# Tuning a minibinder against RecO, one mutant at a time

The target is the DNA repair protein RecO from Christiangramia forsetii: MLIHTKAIIISALKYGEADLIVKAYTLSDGLCTYMLKGVLKSRKGKFKASMFQSLTQLEIVANHRGGGKMEYLKEAKVTGNYQSLHTHPIKLAMVMFLAEMLRNAIREEESNEPLFHYLEYSFQFLDSTDKIANFHLLFLLNLTRYLGFQPEMGIKDLPVFNLLDGIFQDFSSNDYCIEGKNVDLLKSFLGTDFDALQYIKMNQTSRNDFLSMLLLYYELHIEGFRKPKSLSVLNEIFG

The starting design is a 65-residue minibinder: MTEEEKNKAIAEKFRRGVNLESPAFKIFLKLLSDIELLNLINFISEYASEEFYERLIKVVEEVKQ

In silico complex, binder last:
Amino acid sequence: MLIHTKAIIISALKYGEADLIVKAYTLSDGLCTYMLKGVLKSRKGKFKASMFQSLTQLEIVANHRGGGKMEYLKEAKVTGNYQSLHTHPIKLAMVMFLAEMLRNAIREEESNEPLFHYLEYSFQFLDSTDKIANFHLLFLLNLTRYLGFQPEMGIKDLPVFNLLDGIFQDFSSNDYCIEGKNVDLLKSFLGTDFDALQYIKMNQTSRNDFLSMLLLYYELHIEGFRKPKSLSVLNEIFG
Amino acid sequence: MTEEEKNKAIAEKFRRGVNLESPAFKIFLKLLSDIELLNLINFISEYASEEFYERLIKVVEEVKQ
Repeated sequence: MLIHTKAIIISALKYGEADLIVKAYTLSDGLCTYMLKGVLKSRKGKFKASMFQSLTQLEIVANHRGGGKMEYLKEAKVTGNYQSLHTHPIKLAMVMFLAEMLRNAIREEESNEPLFHYLEYSFQFLDSTDKIANFHLLFLLNLTRYLGFQPEMGIKDLPVFNLLDGIFQDFSSNDYCIEGKNVDLLKSFLGTDFDALQYIKMNQTSRNDFLSMLLLYYELHIEGFRKPKSLSVLNEIFG
Repeated sequence: MTEEEKNKAIAEKFRRGVNLESPAFKIFLKLLSDIELLNLINFISEYASEEFYERLIKVVEEVKQ
């Protein structure tokens, strides 16, 4: 069945000498895998290898067979021309980390249009911003909304966050309850958008501690979630 | 700030942040596609010191054999 949809590239792996296996999150069909034959050896082909860099935004035409099989991409056009995302080395490190996070966190094969639009907006924002260091913290917190385990902020200001249940509460009830600086940061980030990044002041220790808390939260709520391999490099760059 | 001054500051921040000898940095380089790696190399070649560029290239050659 021919489909026309938007897509965001999650990964591209070499297969043999000339081919790519591309994983993309699509607006219409969710997470899909495409086989691109000959793309690495064709100078004049319709597909450029640069189109399949991590988090590239595309419009695509594909022939979908379904049933979890590799699909065949017929046409692609870049729709979100990034100005710096792939050339700025610190943004590139962030892109690699975020692409790994998405690869490990997104398990649904069905479409989730709000999630797609959130990703589309988020990466366009990352491309345009000079305030990079805390982007992933707010991005990953807000992503939980679209994945179904956003922290529940009640009416009352409560001092403990229960990572296991995703709620704020009065006292520690299990080994996954936290309090202190990370809870304060969590409260300050909930309900904010990326415009708030320009006002955030955090040191490396606080940033790393909060990120570690977020990754544990993901581990508790996503079966089989694994921390990205690029985590340590990201933490080093923002030190 | 000019674009060139911004890019030199970005290159210096990258240089200060990475440990070229670390396994984590080598894993990062392995995760990059050929195009992404070329983008990194070109940026560092243009905006960072020659010394840092040469040290980066040695690590890239080690990783990409």

Three binder helices meet a largely helical site. Its hydrophobic center includes target Pro89, Ile90, Leu92, Ala93 and Met96 on one helix, and Val233 and Ile237 on another. Binder helix 3 also reaches a polar edge around target Lys14, Gln53, Ser54 and His86.

All structures and binding effects here are model predictions, and experiments might show something different. Each mutant is made from, and compared with, the best design so far, called the incumbent.

## A24S

A24S is predicted to bind more tightly. In binder helix 2, Ala24 rests against target Ser232 and Val233, whereas Ser24 hydrogen-bonds to target Glu236. Binder Leu31 also picks up target Lys229. The likely benefit is a hydroxyl that reaches a nearby carboxylate while adding little bulk. This mutant becomes the incumbent.

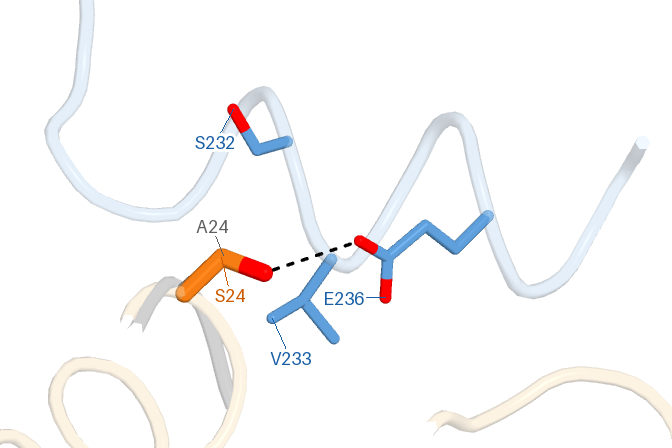
A24S, with the old side chain in gray, the new one in orange, and target Ser232, Val233 and Glu236 in blue. These views use one predicted model apiece and draw its polar contacts as dashes; the text follows the consensus of the predictions, so the two can differ.

## G17S

With G17S, the modelled interaction is essentially unchanged. Gly17, in binder helix 1, only grazes target Glu236 and Ile237. Serine makes fuller contact with Ile237, and binder Ser24 meets target Ser232, but binder Phe14 loses target Ile90. The gains and loss may cancel, and the incumbent stays.

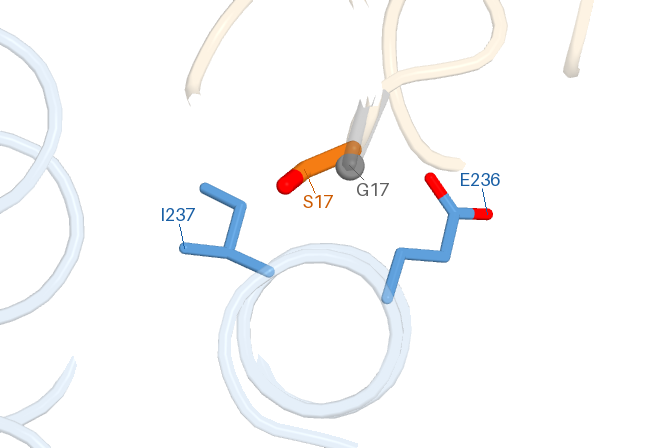
G17S beside target Glu236 and Ile237.

## I10Y

The calculation strongly disfavors I10Y. Ile10, in binder helix 1, lies against target His88 and Pro89. Tyrosine keeps His88 and adds a hydrogen bond to target Asp130, but gives up Pro89. New contacts from binder Phe25 and Phe43 do not rescue it. A compact aliphatic fit over the proline seems to matter more than an extra polar bond.

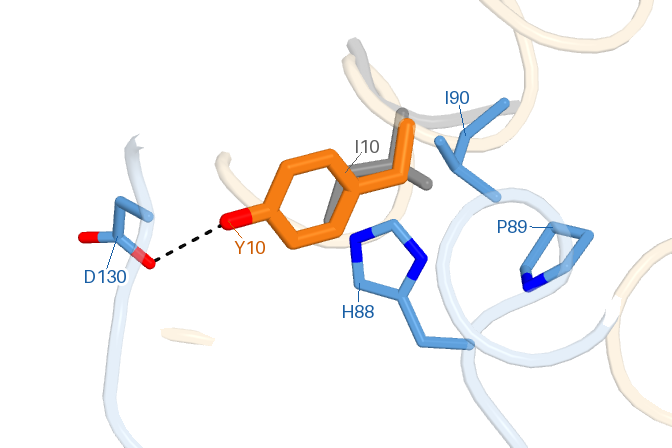
I10Y with target His88, Pro89, Ile90 and Asp130.

## F43Q

F43Q underperforms badly in silico. Phe43, in binder helix 3, covers target Pro89, and aromatic rings are good partners for proline. The mutant cannot be placed reliably on the target, so its contacts are unknown. Replacing that ring with a flexible, polar amide plausibly removes an important hydrophobic anchor.

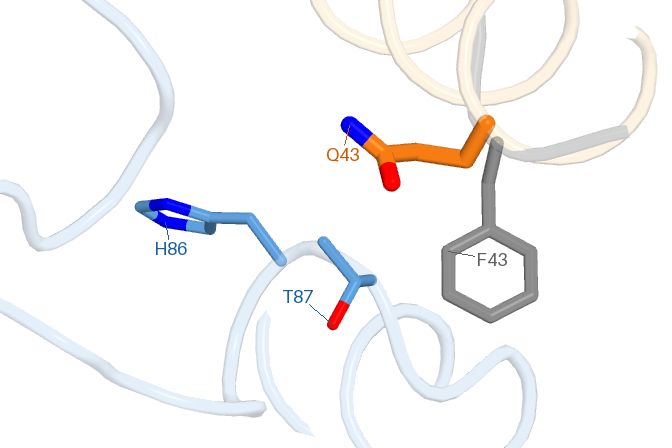
F43Q near target His86 and Thr87, with the old binder superimposed on the new pose.

## E3Q + F28L + I35V

E3Q + F28L + I35V comes out level with the incumbent in the calculation. Binder position 3 has no persistent target contact with either side chain. In helix 2, Leu28 keeps the phenylalanine's partners, target Ala93, Met96 and Val233, and adds Ser230. In helix 3, Val35 keeps target Ser50 and Gln53 and adds Ala49.

Among other shifts, binder Ser24 loses its hydrogen bond to target Glu236, while the backbone of binder Asn19 gains one. A flat total could hide opposing effects. The combination is not carried forward.

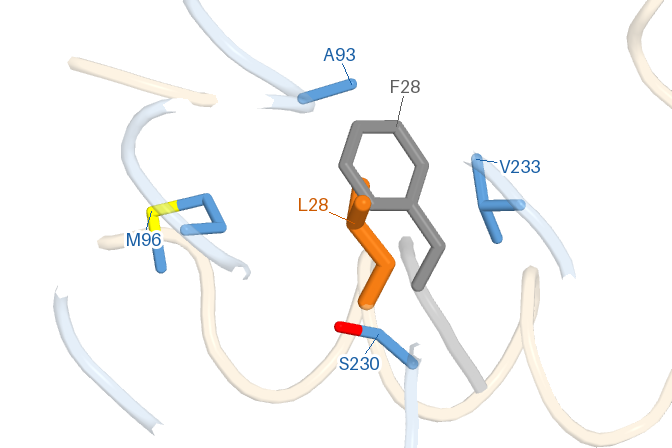
F28L among target Ala93, Met96, Ser230 and Val233.

## I10L + S22Y + F25W

Predicted binding is much weaker for I10L + S22Y + F25W. In the incumbent, Ile10 sits on target His88 and Pro89, while loop residue Ser22 and helix 2 residue Phe25 only brush target Glu236 and Val233, respectively. No trustworthy pose emerges for the mutant. Reshaping position 10 or crowding the interface with larger aromatics could be responsible, but no single mutation can be blamed.

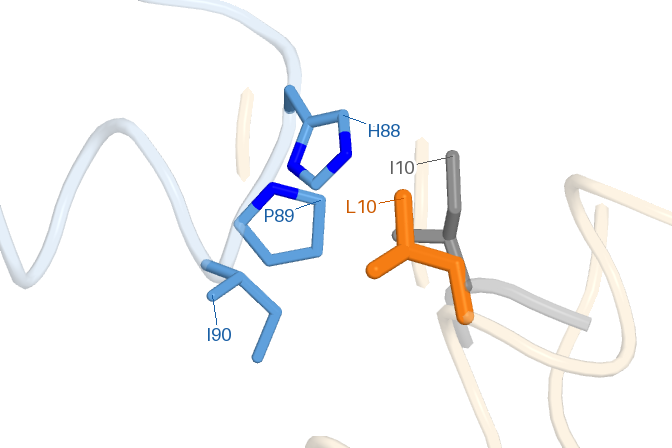
I10L beside target His88, Pro89 and Ile90.

## E36Q

The modelled interaction gets weaker with E36Q. Glu36, in binder helix 3, contacts target Gln53 and Leu92 and hydrogen-bonds to both the backbone and side chain of Ser54. Glutamine is nearly the same size, yet loses both bonds and only skims this patch. The site probably prefers a carboxylate, whose two oxygens can both accept hydrogen bonds. New bonds from binder Gly17 and Ser22 do not compensate.

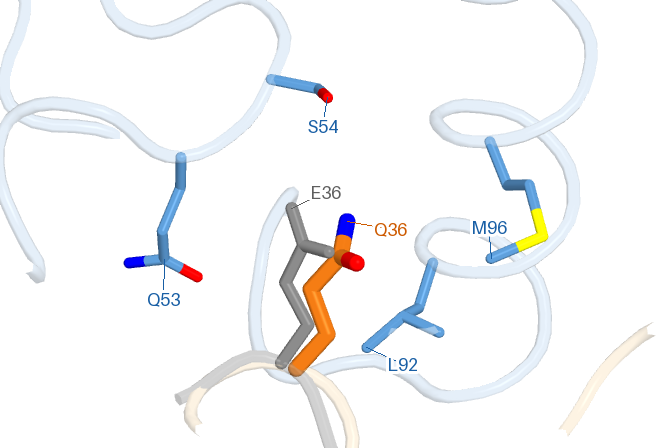
E36Q with target Gln53, Ser54, Leu92 and Met96.

## E4T + G17S + F28L

E4T + G17S + F28L makes no appreciable difference to predicted binding. Binder position 4 has no stable target contact before or after, Ser17 again meets target Ile237, and Leu28 retains target Ala93, Met96 and Val233. Binder Ser22 and Ser24 gain hydrogen bonds, while Lys6, Phe14 and Leu31 lose contacts. This looks like an even trade, and the incumbent still carries only A24S.

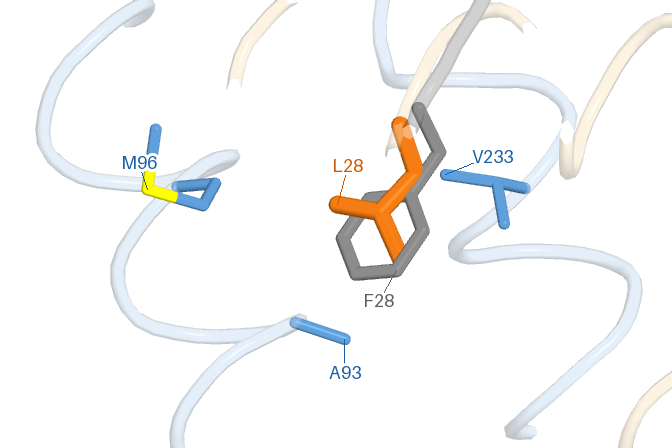
F28L against target Ala93, Met96 and Val233.

## G17Y

G17Y is predicted to bind far more weakly. Unlike glycine, the tyrosine lies against target Ile237 and Gly239. Meanwhile, binder Phe14 loses target Ile90 and Ile237, and binder Lys6 loses a salt bridge to target Asp130. Since serine is tolerated here, the bulky ring may disturb how helix 1 sits. Other contacts are gained, however, so the contacts alone do not explain so large a drop.

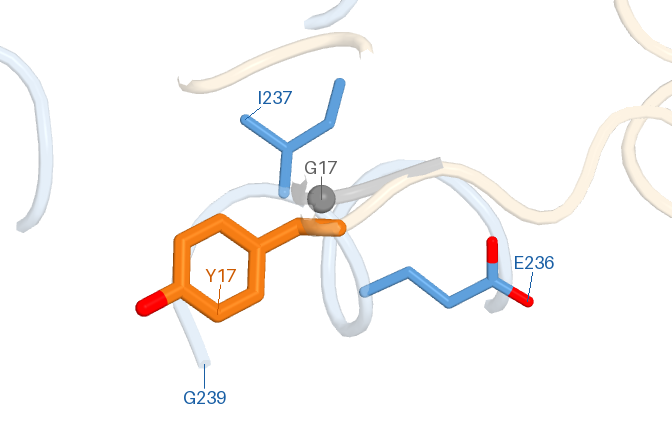
G17Y near target Glu236, Ile237 and Gly239.

## I35V

On its own, I35V is slightly favored by the calculation. The incumbent's Ile35 touches target Ser50 and Gln53, and valine keeps both while adding Ala49. The shorter branched side chain may settle more neatly against these residues. The salt bridge from binder Lys6 to target Asp130 disappears, which suggests it is dispensable. The incumbent is now A24S + I35V.

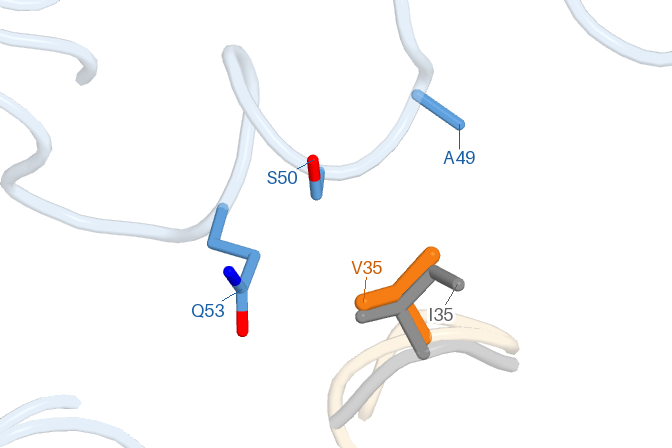
I35V with target Ala49, Ser50 and Gln53.

## L32M

L32M performs about as well as the incumbent in silico. Either side chain reaches target Leu92 and Met96 from the loop between binder helices 2 and 3, consistent with a patch that accepts similarly sized hydrophobic residues. Binder Ser24 loses its hydrogen bond to target Glu236 without an evident net cost. Leucine stays.

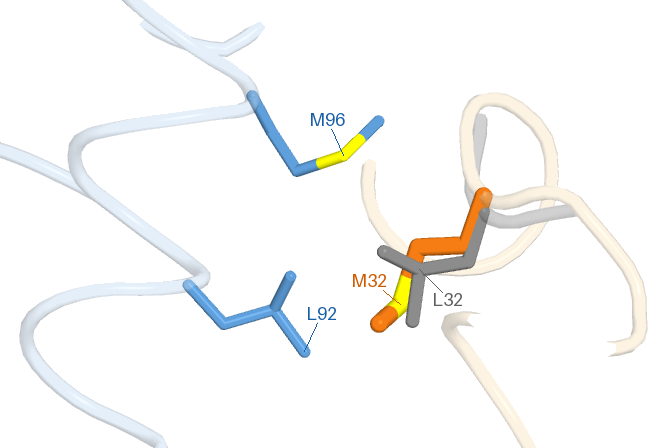
L32M beside target Leu92 and Met96.

## V18L

V18L weakens the modelled interaction. This binder loop position leans on target Ile237 as either valine or leucine, and nothing changes elsewhere, so the contacts do not explain the result. One possibility is that the shorter, beta-branched valine better suits the loop's shape.

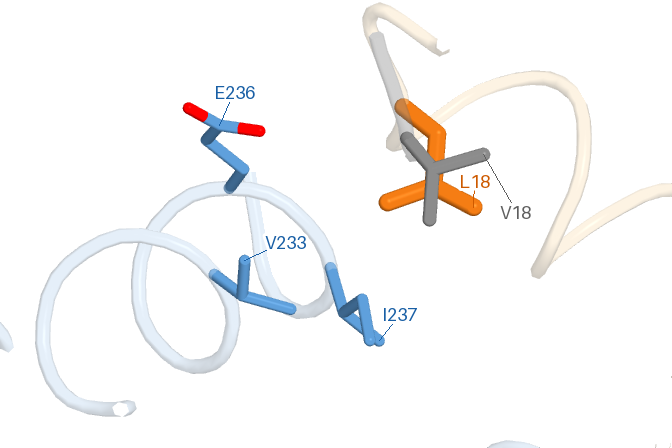
V18L near target Val233, Glu236 and Ile237.

## L31F

L31F is heavily disfavored by the calculation. Leu31, in binder helix 2, rests against target Lys229, whose long side chain offers some nonpolar surface. Phenylalanine makes only glancing contact with Lys229 and target Met96, and the bond from binder Ser24 to target Glu236 is lost. L32M loses that bond without a net penalty, so a poor fit of the rigid ring is the likelier cause.

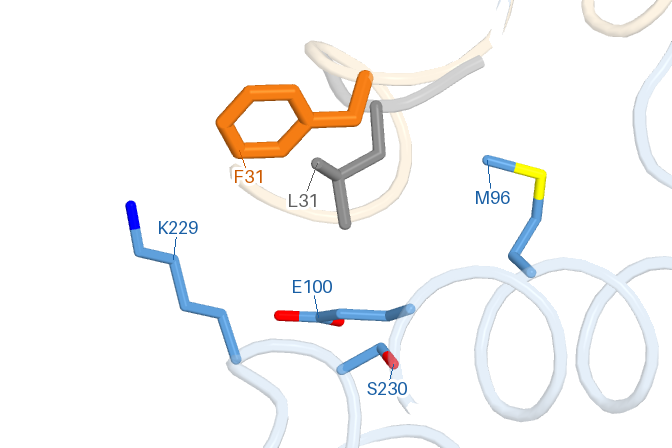
L31F with target Met96, Glu100, Lys229 and Ser230.

## G17K + N19D + L37A

G17K + N19D + L37A outperforms the incumbent in silico. Lys17 lies against target Ile237, which glycine hardly reaches. Binder loop position 19 only grazes target Glu236 as asparagine or aspartate, and position 37 in helix 3 has no lasting target contact either way. Binder Leu31 gains target Ser230 and binder Glu36 gains target Met96, while binder Phe14 loses target Ile90 and Ile237.

A flexible lysine may fit where tyrosine does not, and its charge could suit the nearby Glu236. None of these mutations is tested alone, though, so the credit belongs to the set. All three join the incumbent.

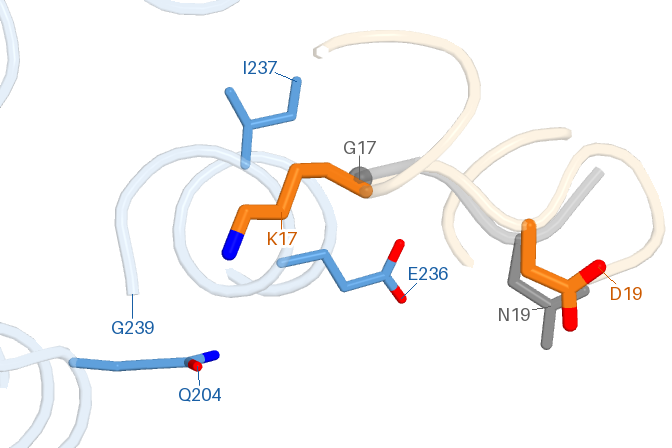
G17K and N19D with target Gln204, Glu236, Ile237 and Gly239.

## V18L in the Lys17 background

Repeated on the new incumbent, V18L is again predicted to bind more weakly. Leucine keeps valine's contact with target Ile237 and now adds Glu236. Binder Phe14 replaces Lys13 against target Ile90, and binder Glu36 loses target Met96. A penalty in both backgrounds supports the idea that valine's compact shape fits this loop better.

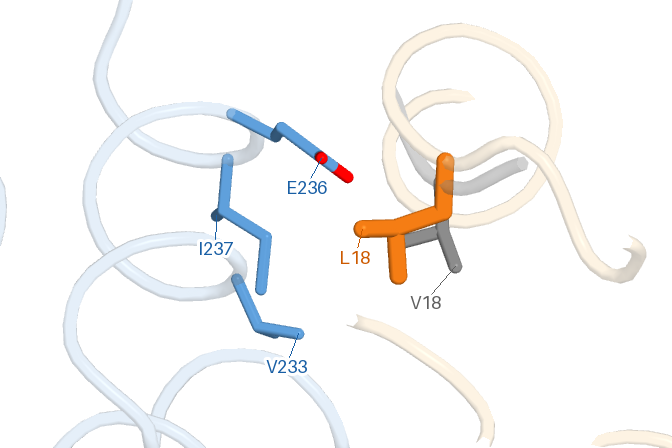
V18L beside target Val233, Glu236 and Ile237.

## F28L

As a single mutation, F28L is disfavored by the calculation. Leucine still touches target Ala93, Met96 and Val233, but binder Lys17 loses target Ile237 and binder Leu31 loses target Lys229. Extra contacts from binder Ser24 do not make up for the change. The smaller side chain may fill the space between the target helices less completely. Companion mutations could have masked that cost in the earlier neutral combinations, or it may depend on the background. Phe28 stays.

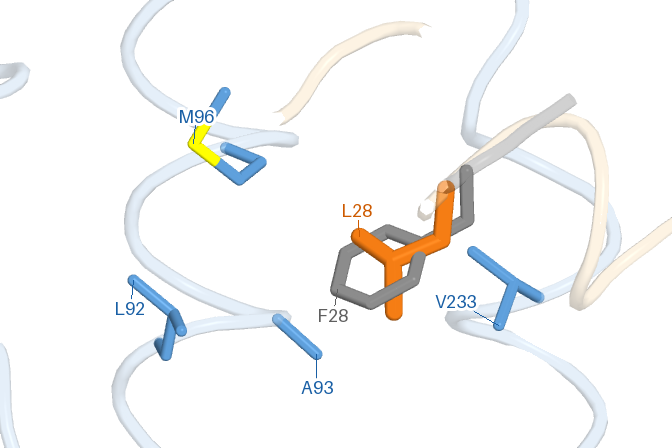
F28L among target Leu92, Ala93, Met96 and Val233.

## A24S + I35V + G17K + N19D + L37A

The best design overall carries these five mutations: MTEEEKNKAIAEKFRRKVDLESPSFKIFLKLLSDVEALNLINFISEYASEEFYERLIKVVEEVKQ

It is predicted to bind far more tightly than the starting design, and its interface is modelled with confidence.

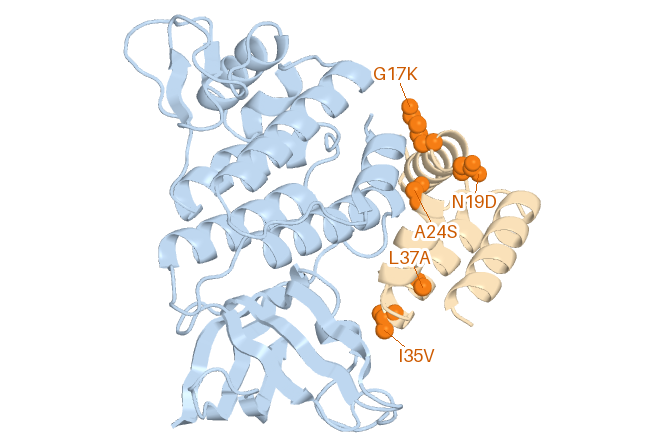
The final complex, with the target in pale blue, the binder in pale orange, and side chains that differ from the start as orange spheres.

## What RecO wants from a binder

The predictions favor a closely fitted hydrophobic center. Binder Ile10, Phe14, Leu40 and Phe43 gather around target Pro89, with isoleucine preferred over tyrosine at 10 and an aromatic ring over an amide at 43. Binder Phe28 spans target Ala93, Met96 and Val233, while either leucine or methionine at 32 covers target Leu92 and Met96. Modest aliphatic side chains suit the flanks: binder Val18 on target Ile237, Leu31 on target Lys229 and, by a small margin, Val35 near target Ala49.

At the polar edges, the calculation favors a carboxylate at binder position 36 for target Ser54 and a small hydroxyl at 24 near target Glu236. Binder Asp34 pairs with target Lys14, and binder Asn39 with target Gln53 and His86, though neither is tested by mutation. Binder Lys17, Asp19 and Ala37 are favored as a group.

The predictions argue against aromatic bulk at binder positions 10, 17 and 31, leucine at 18 or as a lone change at 28, and glutamine at 36 or 43. An added contact is not enough to justify a mutation, since several mutants gain one and are still predicted to bind more weakly.